Engineer: The target is a heavy-metal-associated domain-containing protein from Aquimarina: MKNVIRIIILLILFSCNHIKKEKRVLIQKKGDAVMVVNIPKAACKKCQRIIEEGLQNESGVQQSILDLHTKRLSVVYTPEETSSEILGTTIEKLAKQIPCK

The starting binder is an antibody Fv: VH: EVQLLESGGGLVQPGGSLRLSCAASGFTFSRSKMSWVRQAPGKGLEWVSSINGNGSRTYYADSVKGRFTISRDNSKNTLYLQMNSLRAEDTAVYYCARDIYIEDKPFIPFAVWGQGTTVTVSS VL: QAVLTQPASLSASPGASASLTCTLRSGINVGLFTIYWYQQKPGSPPQYLLRYFSDSDKQQGSGVPSRFSGSKDASANAGILLISGLQSEDEADYYCMILLNKRDVFGGGTKLTVL

A model of the two together, with the target as the first chain:
């Protein structure tokens, strides 16, 4: 019982501190553009996954990184295929589908 | 009038090579993402490869990666597909297709298609 | 498992409606994708019809009749192409397509016969 309680407490503590520093780096090639948007609701990995995977399926998006600590979403994109206005609309649609409030 | 005209198809033996061309007119070619899409006899559509307007980004289906090379010459308004190490399953009609993107309007993939060129890989 | 699954064939009478389904593979949520639809008549290249993400984010191709419309069935994880008031010229192959991780992925196509 004591060891199970210690394991449960340790798992709870690790859950609370689960969000790690963002280590991925933006890679912008010649001709690409970058936009940055705040996503205040983005509190968890599931929110990160919905936003990043949704953007990865948009034409012209080369990379997207949602930093869960800063709640800043960075998007590298090709201006020949999309725009910050189109991507802004896409981000709004994806943000409506995240479970975090 | 937008026109896409493919050429370079033909009969080739397995392991052989072929180069397809797509002559484009009626639009700003250098600002358009272009694609190759193929259709085997009696089968559905399969995306093959795409290239962005300035040629800095290329994309390939897993089935052709390492064997096919997409390229473009914007001074000649021409899209190319170099096909190496051809296999029987590469037998298809190959279509050239253009995406439409106008600033602030939704992107339309494969909005305009050519008539296709036939590639037959057979002994 | 196929990324997109379409029934191979569908038949309907002139004046009726046809509902063409495009089912996404388990683990790929239809709610997160724009579904693109193409029509191909015998001997011709495909032509773009429409795209559908939601009722507030959809677009009809130029010259495509309003009797063609898109929707989604979330419970079936599917995109839907509805063709109402069927006419003989609607007899064709219909393909759905999605953009998945920088790849353009087509469904297998549905042959619509108008009897």
């Amino acid at each position: 019982m004591k060891n199970v309680i210690r394991i449960i407490i340790l798992l709870i503590l690790f859950s609370c501190n689960h969000i790690k520093k963002e280590k991925r780096v933006l890679i912008q090639k010649k001709g690409d553009a970058v936009m940055v948007v705040n996503i205040p609701k983005a509190a968890c990995k599931k929110c990160q996954r919905i936003i990043e995977e949704g953007l990865q399926n948009e034409s012209g998006v080369q990379q997207s990184i949602l930093d869960l600590h800063t709640k800043r979403l960075s998007v590298v994109y090709t201006p020949e295929e999309t725009s910050s206005e189109i991507l802004g609309t896409t981000i709004e649609k994806l943000a409506k589908q995240i479970p975090c409030k | 009038e937008v026109q896409l005209l493919e050429s370079g198809g033909g009969l080739v033996q397995p392991g052989g090579s072929l180069r397809l061309s797509c002559a484009a007119s009626g639009f700003t070619f250098s600002r358009s993402k272009m694609s190759w899409v193929r259709q085997a006899p009696g089968k559905g559509l399969e995306w093959v490869s795409s290239i962005n307007g300035n040629g800095s980004r290329t994309y390939y289906a897993d089935s052709v990666k390492g064997r096919f090379t997409i390229s473009r010459d914007n001074s000649k308004n021409t899209l190319y597909l170099q096909m190496n190490s051809l296999r029987a399953e590469d037998t298809a009609v190959y279509y050239c297709a253009r995406d439409i993107y106008i600033e602030d309007k939704p992107f339309i993939p494969f909005a305009v298609w050519g008539q296709g060129t036939t590639v037959t890989v057979s002994s | 498992q196929a990324v997109l699954t379409q029934p191979a064939s569908l038949s309907a009478s002139p004046g009726a409606s046809a509902s063409l389904t495009c089912t996404l593979r388990s683990g790929i949520n239809v709610g997160l994708f724009t579904i693109y639809w193409y029509q191909q008549k015998p001997g011709s290249p495909p032509q773009y019809l429409l795209r559908y993400f939601s009722d507030s984010d959809k677009q009809q191709g130029s010259g495509v009749p309003s009797r063609f419309s898109g929707s989604k069935d979330a419970s079936a994880n599917a995109g839907i192409l509805l063709i109402s008031g069927l006419q003989s010229e609607d007899e064709a192959d219909y393909y759905c397509m999605i953009l998945l991780n920088k790849r353009d992925v087509f469904g297998g196509g549905t042959k619509l016969t108008v009897l």

Where do they meet?

Analyst: On a largely polar surface that includes target residues K29 to D32, Q56 to Q62, an acidic loop around E80 and E81, and helical I86, K93 and Q97. Every structure and outcome here is computed, with nothing measured. Binder residues carry H: for heavy chain or L: for light, numbered sequentially along each chain; target residues have no prefix.

Engineer: With the start as the current lead, what does the swap H:Y101→L do?

Analyst: Predicted affinity is about the same, so the lead stays. In CDR-H3, tyrosine lies against E80, E81, T82 and I86 and hydrogen-bonds to the T82 backbone. Leucine only grazes them, and the contacts don't explain why that costs so little.

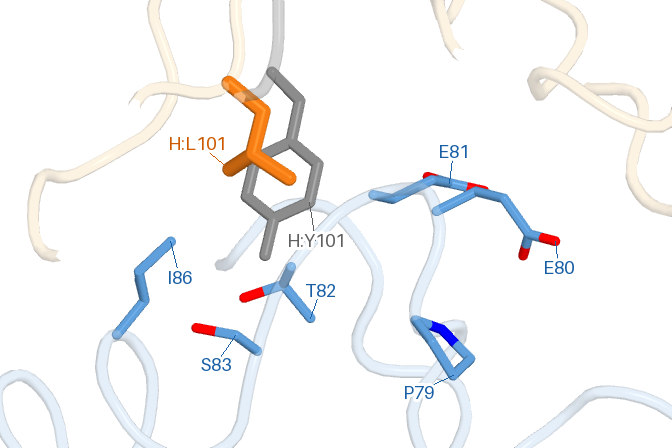
H:Y101→L beside target P79 to S83 and I86, with the old side chain gray, the new one orange and target residues blue. Dashes in these pictures mark polar contacts in a single prediction; some don't hold up in repeat predictions, and the text doesn't count them.

Engineer: What about H:R57→D/L:G31→Q?

Analyst: Predicted affinity falls sharply. The CDR-H2 arginine forms a salt bridge with D32 and a hydrogen bond to Q62, while the CDR-L1 glycine's backbone bonds to Q97. The variant has no reliable modelled position. Aspartate may repel D32, but either swap could be responsible.

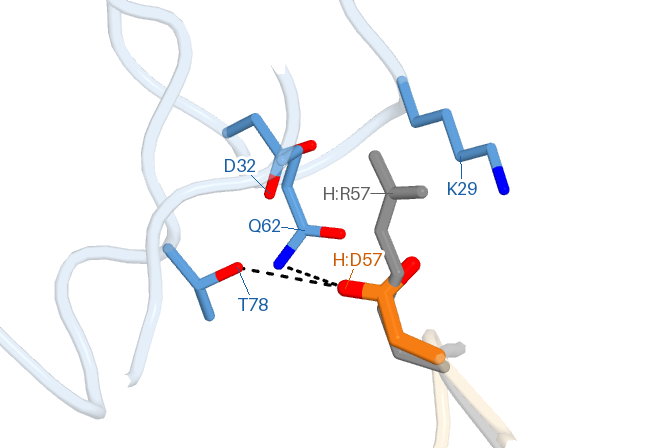
H:R57→D with target K29, D32, Q62 and T78.

Engineer: And H:Y101→K/L:L100→N?

Analyst: The calculation strongly disfavors it. The ring against the acidic loop goes, as does a CDR-L3 leucine that brushes N57. Lysine might seem suited to E80 and E81, but the complex is too uncertain to show new contacts or assign blame.

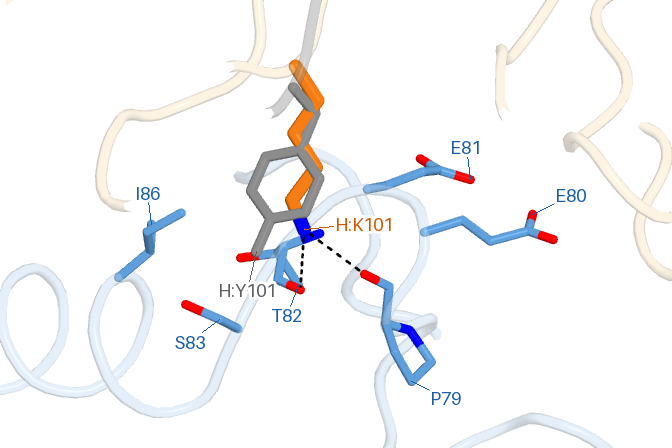
H:Y101→K near target E80, E81, T82 and I86.

Engineer: How does L:F33→Y fare?

Analyst: Predicted affinity is lower. This CDR-L1 phenylalanine rests against N57. Tyrosine adds only a hydroxyl, yet the binder can no longer be placed with confidence, so the cause is unclear.

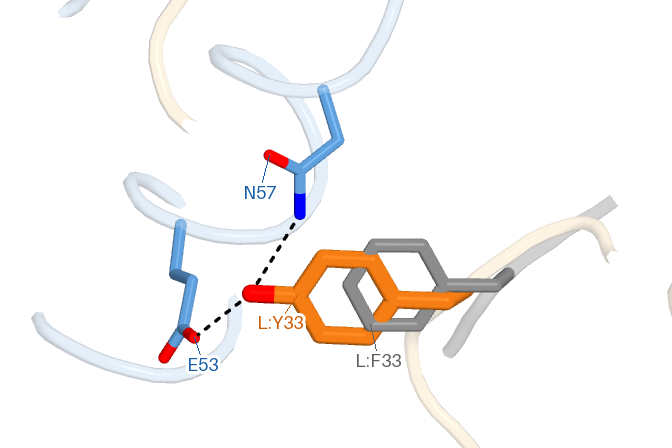
L:F33→Y with target E53 and N57.

Engineer: What happens with H:N52→L/H:Y101→F?

Analyst: The pair is predicted to be tolerated, without displacing the lead. Phenylalanine keeps the ring contacts but lacks the bond to T82. In CDR-H2, leucine meets E81, where asparagine only skims T78, E80 and E81. H:N54 gains contact with E80 and H:Y59 loses its bond to Q62, so gains and losses may cancel.

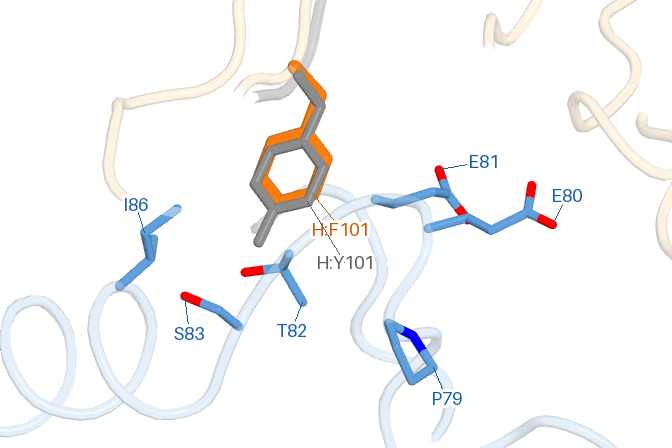
H:Y101→F beside target P79 to S83 and I86.

Engineer: And with H:R31→N/H:Y101→V?

Analyst: Predicted affinity hardly moves, and the lead stands. The CDR-H1 arginine's faint touch on E80 and the tyrosine's contacts disappear, with neither replacement steadily engaging the target. New contacts from H:N54 to E80 and H:Y59 to E81 may compensate.

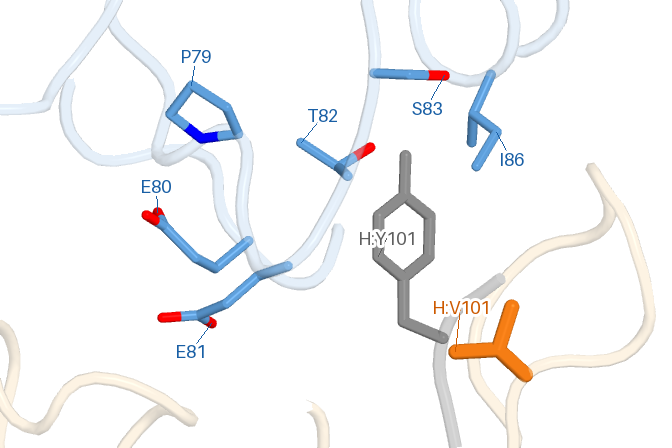
H:Y101→V with target E80, E81, T82 and I86.

Engineer: What does H:R57→Y do?

Analyst: Predicted affinity rises greatly, and this variant becomes the current lead. Arginine pairs with D32 but also puts a positive charge beside K29. Tyrosine hydrogen-bonds to D32 and lies against K29, D32, Q62 and T78. Nearby, H:N54 gains a bond to the K30 backbone, and the H:S56 backbone gains one to K29, although L:G31 loses its bond to Q97 and L:D57 its close fit against K93. A neutral ring probably suits this patch of mixed charge, letting CDR-H2 settle without repulsion.

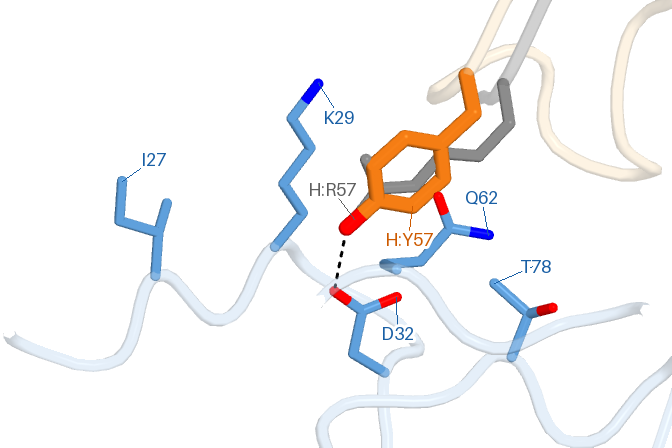
H:R57→Y among target I27, K29, D32, Q62 and T78.

Engineer: On that lead, what about H:R31→Y/H:G53→L?

Analyst: It is predicted to be severely damaging. H:R31 only grazes E80, whereas the H:G53 backbone hydrogen-bonds to it. Leucine might crowd or distort that part of CDR-H2, but no dependable arrangement emerges, and the swaps are not separated.

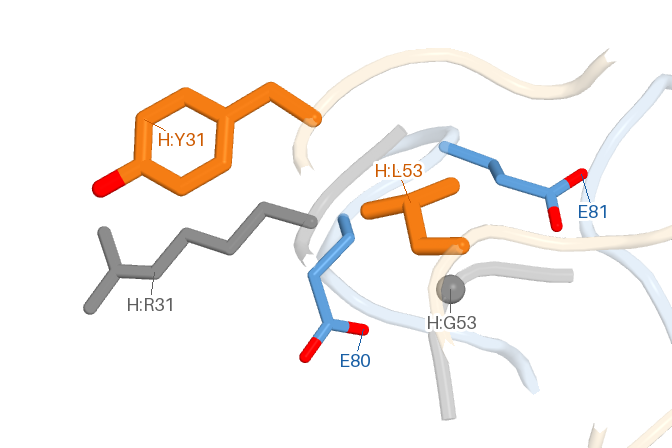
H:R31→Y/H:G53→L near target E80 and E81.

Engineer: How about H:Y101→F/H:P106→G?

Analyst: Predicted affinity is higher, and both swaps enter the current lead. Phenylalanine still covers E80, E81, T82 and I86, though its predecessor's bond to T82 goes, as does one from H:N52 to E80. Neither proline nor glycine at H:106 steadily touches the target. The contacts don't explain the gain; glycine might let CDR-H3 adopt a more suitable shape.

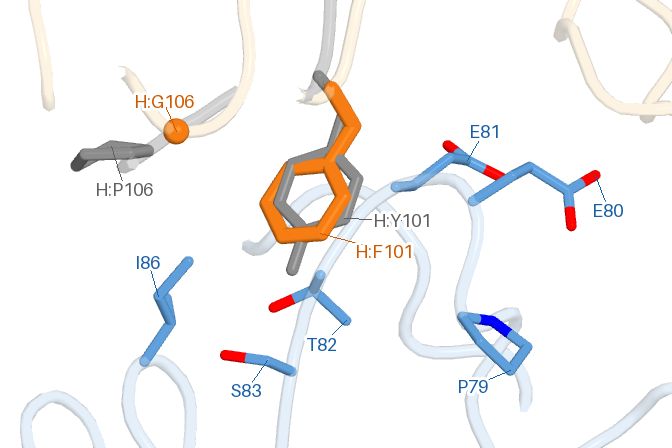
H:Y101→F/H:P106→G with target P79 to S83 and I86.

Engineer: And H:S56→E/H:F101→Y?

Analyst: The calculation rates it about level, so neither swap is kept. Glutamate retains serine's contacts with K29 and also reaches K30. Tyrosine adds a hydrogen bond to S83, and L:K102 gains one to Q56. Exposed polar groups must give up water to pair, which may be why these additions bring no clear benefit.

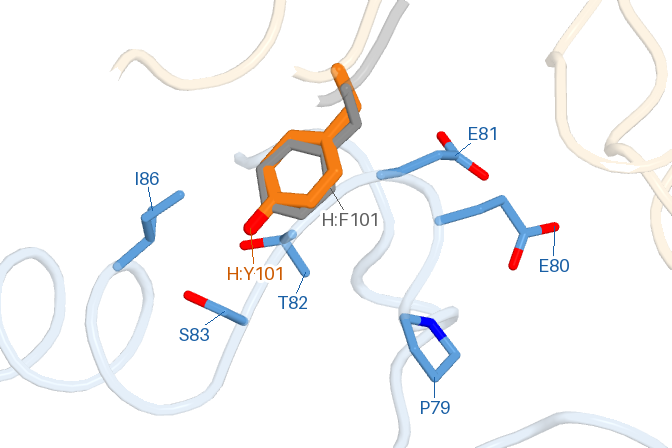
H:F101→Y beside target E80 to S83 and I86.

Engineer: What does L:L100→D do?

Analyst: The modelled interface deteriorates badly. Both residues make only glancing contact with N57, but nearby L:K102 loses its backbone-to-backbone bond with Q56. Leucine may support the shape of CDR-L3 in a way small polar residues cannot, which would also fit the earlier pair containing L:L100→N.

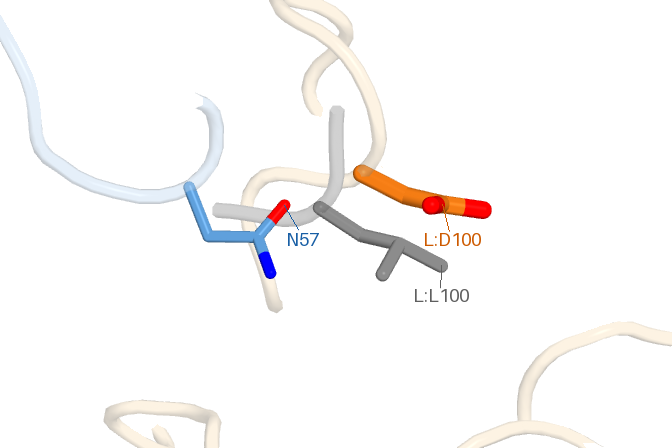
L:L100→D next to target N57.

Engineer: How does H:F107→Y/L:F33→Y fare?

Analyst: Predicted affinity falls. Either ring at H:107 in CDR-H3 sits against S59 and E81. L:Y33 keeps the N57 contact and adds a hydrogen bond, but the backbone bond between L:K102 and Q56 is lost. Since L:F33→Y alone is disfavored in the starting design, it is the likelier cause, though that doesn't clear H:F107→Y.

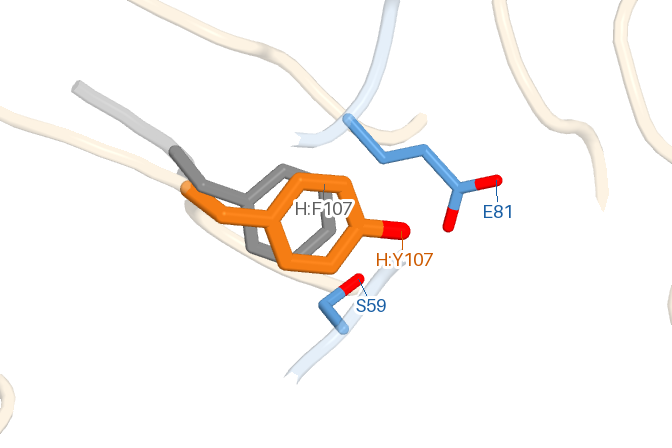
H:F107→Y with target S59 and E81.

Engineer: What about H:N54→G/L:F33→W?

Analyst: It is heavily disfavored by the calculation. Glycine gives up asparagine's bond to the K30 backbone and merely brushes E80. Tryptophan still meets N57, but the L:K102 backbone again loses Q56. The missing CDR-H2 bond, the bulkier ring or both could matter.

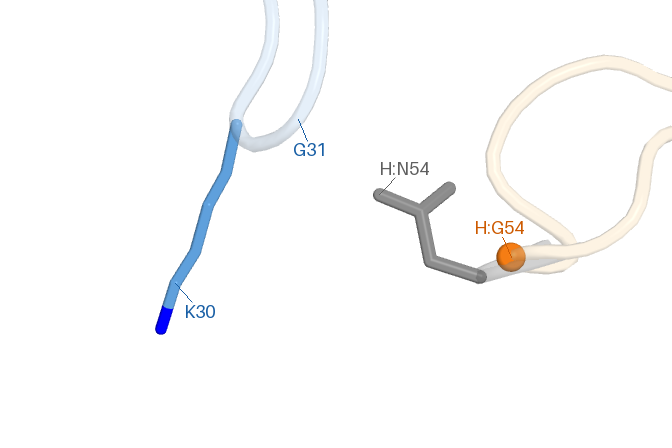
H:N54→G beside target K30 and G31.

Engineer: And H:S56→D/L:K102→N?

Analyst: Predicted affinity is far lower. Aspartate preserves serine's contacts with K29. In CDR-L3, lysine lies along Q62 and bonds to the backbones of Q56 and Q62, while asparagine scarcely reaches Q56 and V61. That points toward the lost lysine, without isolating it.

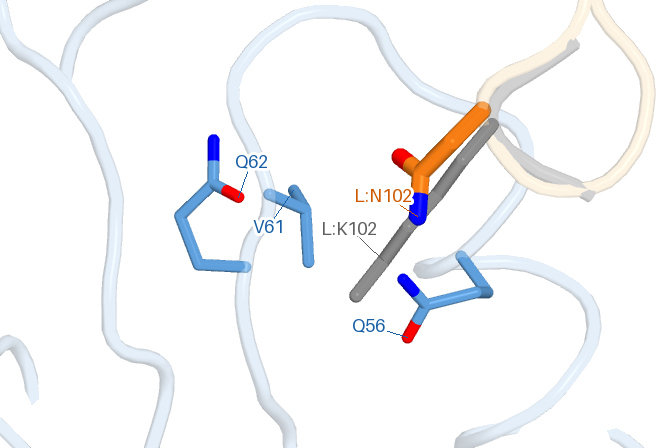
L:K102→N with target Q56, V61 and Q62.

Engineer: What happens with H:K33→R/L:K102→L?

Analyst: Predicted affinity falls steeply. Arginine in CDR-H1 maintains lysine's salt bridge to E81. Leucine at L:102 loses the bonds to Q56 and Q62, leaving faint contact with Q56 and V61. Both variants lacking this lysine lose the same interactions, suggesting that its reach and hydrogen-bonding tip matter.

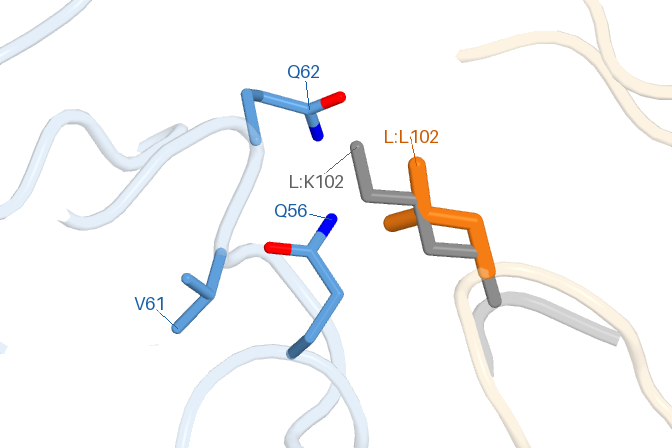
L:K102→L near target Q56, V61 and Q62.

Engineer: How about H:Y57→S/H:F101→E?

Analyst: The pair is predicted to be very damaging. It removes the ring spanning K29, D32, Q62 and T78 along with the ring on the acidic loop, and no trustworthy placement remains. Serine is probably too small to fill in, and glutamate may repel E80 and E81.

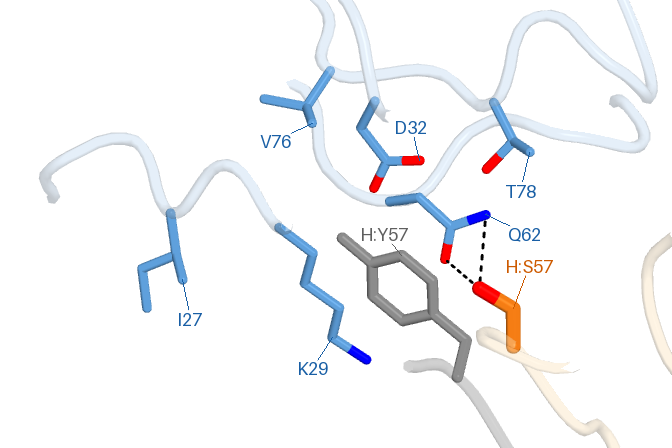
H:Y57→S among target I27, K29, D32, Q62, V76 and T78.

Engineer: What about L:T34→N/L:F53→N?

Analyst: This variant is favored by the calculation and becomes the current lead. Neither residue at L:34 in CDR-L1 holds a steady target contact. In CDR-L2, phenylalanine leans on K93 while asparagine hardly reaches it, and the salt bridge from L:D57 to K93 disappears. These losses don't account for the gain, and neither swap can be credited alone.

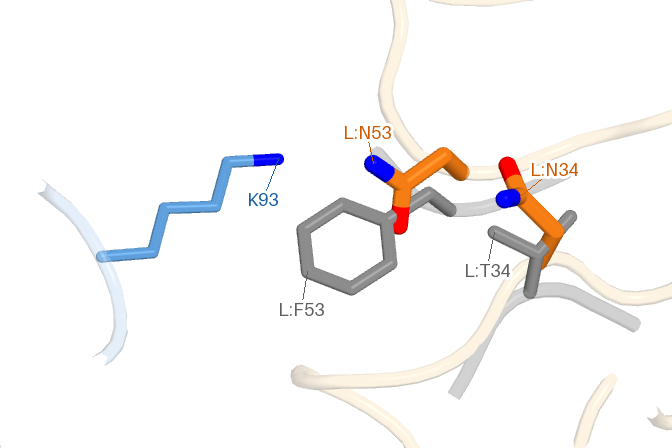
L:T34→N/L:F53→N with target K93.

Engineer: And L:F33→N?

Analyst: The modelled interface deteriorates, so the lead stays. The ring's close contact with N57 shrinks to a light touch. With tyrosine also disfavored, and tryptophan within a pair, this position seems suited to phenylalanine's size and nonpolar character.

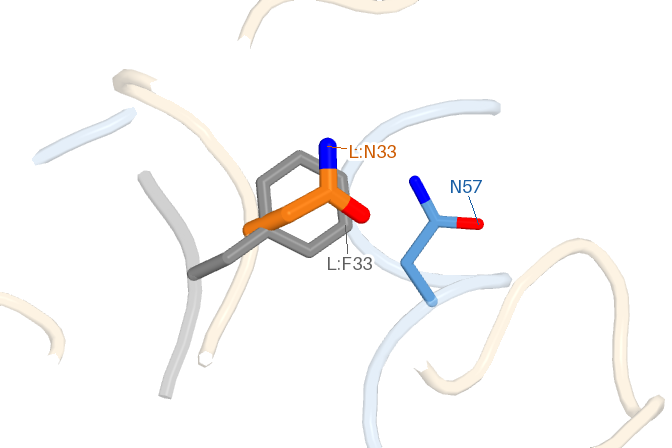
L:F33→N beside target N57.

Engineer: Which design comes out best overall?

Analyst: The one carrying H:R57→Y/H:Y101→F/H:P106→G/L:T34→N/L:F53→N. Its predicted affinity is far higher than the start's, and its interface is modelled with confidence.

Its sequence is: VH: EVQLLESGGGLVQPGGSLRLSCAASGFTFSRSKMSWVRQAPGKGLEWVSSINGNGSYTYYADSVKGRFTISRDNSKNTLYLQMNSLRAEDTAVYYCARDIFIEDKGFIPFAVWGQGTTVTVSS VL: QAVLTQPASLSASPGASASLTCTLRSGINVGLFNIYWYQQKPGSPPQYLLRYNSDSDKQQGSGVPSRFSGSKDASANAGILLISGLQSEDEADYYCMILLNKRDVFGGGTKLTVL

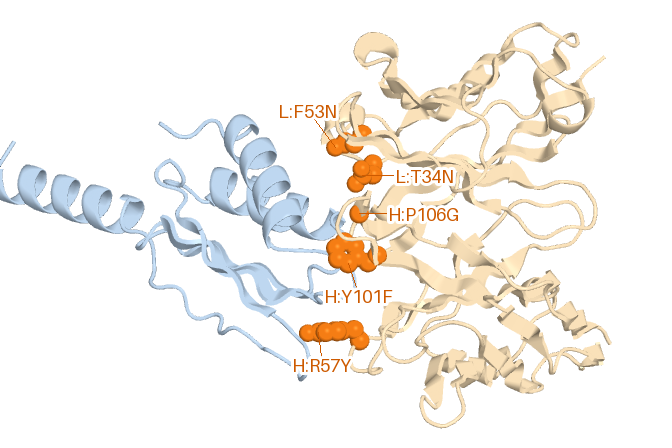
The whole final complex, with the target pale blue, the binder pale orange and side chains that differ from the start as orange spheres.

Engineer: So what does this target want from a binder?

Analyst: The predictions most clearly favor tyrosine at H:57, a neutral ring that lies against K29 and bonds to D32, with H:G53, H:N54, H:S56 and H:Y59 adding hydrogen bonds around it. At the acidic loop, H:K33 supplies a positive partner for E81, and H:F101 and H:F107 provide nonpolar surface, though H:101 also tolerates leucine in the starting design. On the light chain, they favor phenylalanine at L:33 against N57, leucine at L:100, and apparently a long lysine at L:102 engaging Q56 and Q62. Glycine at H:106 and asparagines at L:34 and L:53 belong to favored pairs, for uncertain reasons, and close contact with K93 looks dispensable.

The predictions argue against aspartate at L:100 and the replacements tried at L:33. On the less direct evidence of paired swaps, they also discourage charge at H:101, small or acidic residues at H:57, bulk at H:53 and glycine at H:54. Every variant that loses the backbone bond between L:K102 and Q56 is disfavored, so they support keeping that part of CDR-L3 intact.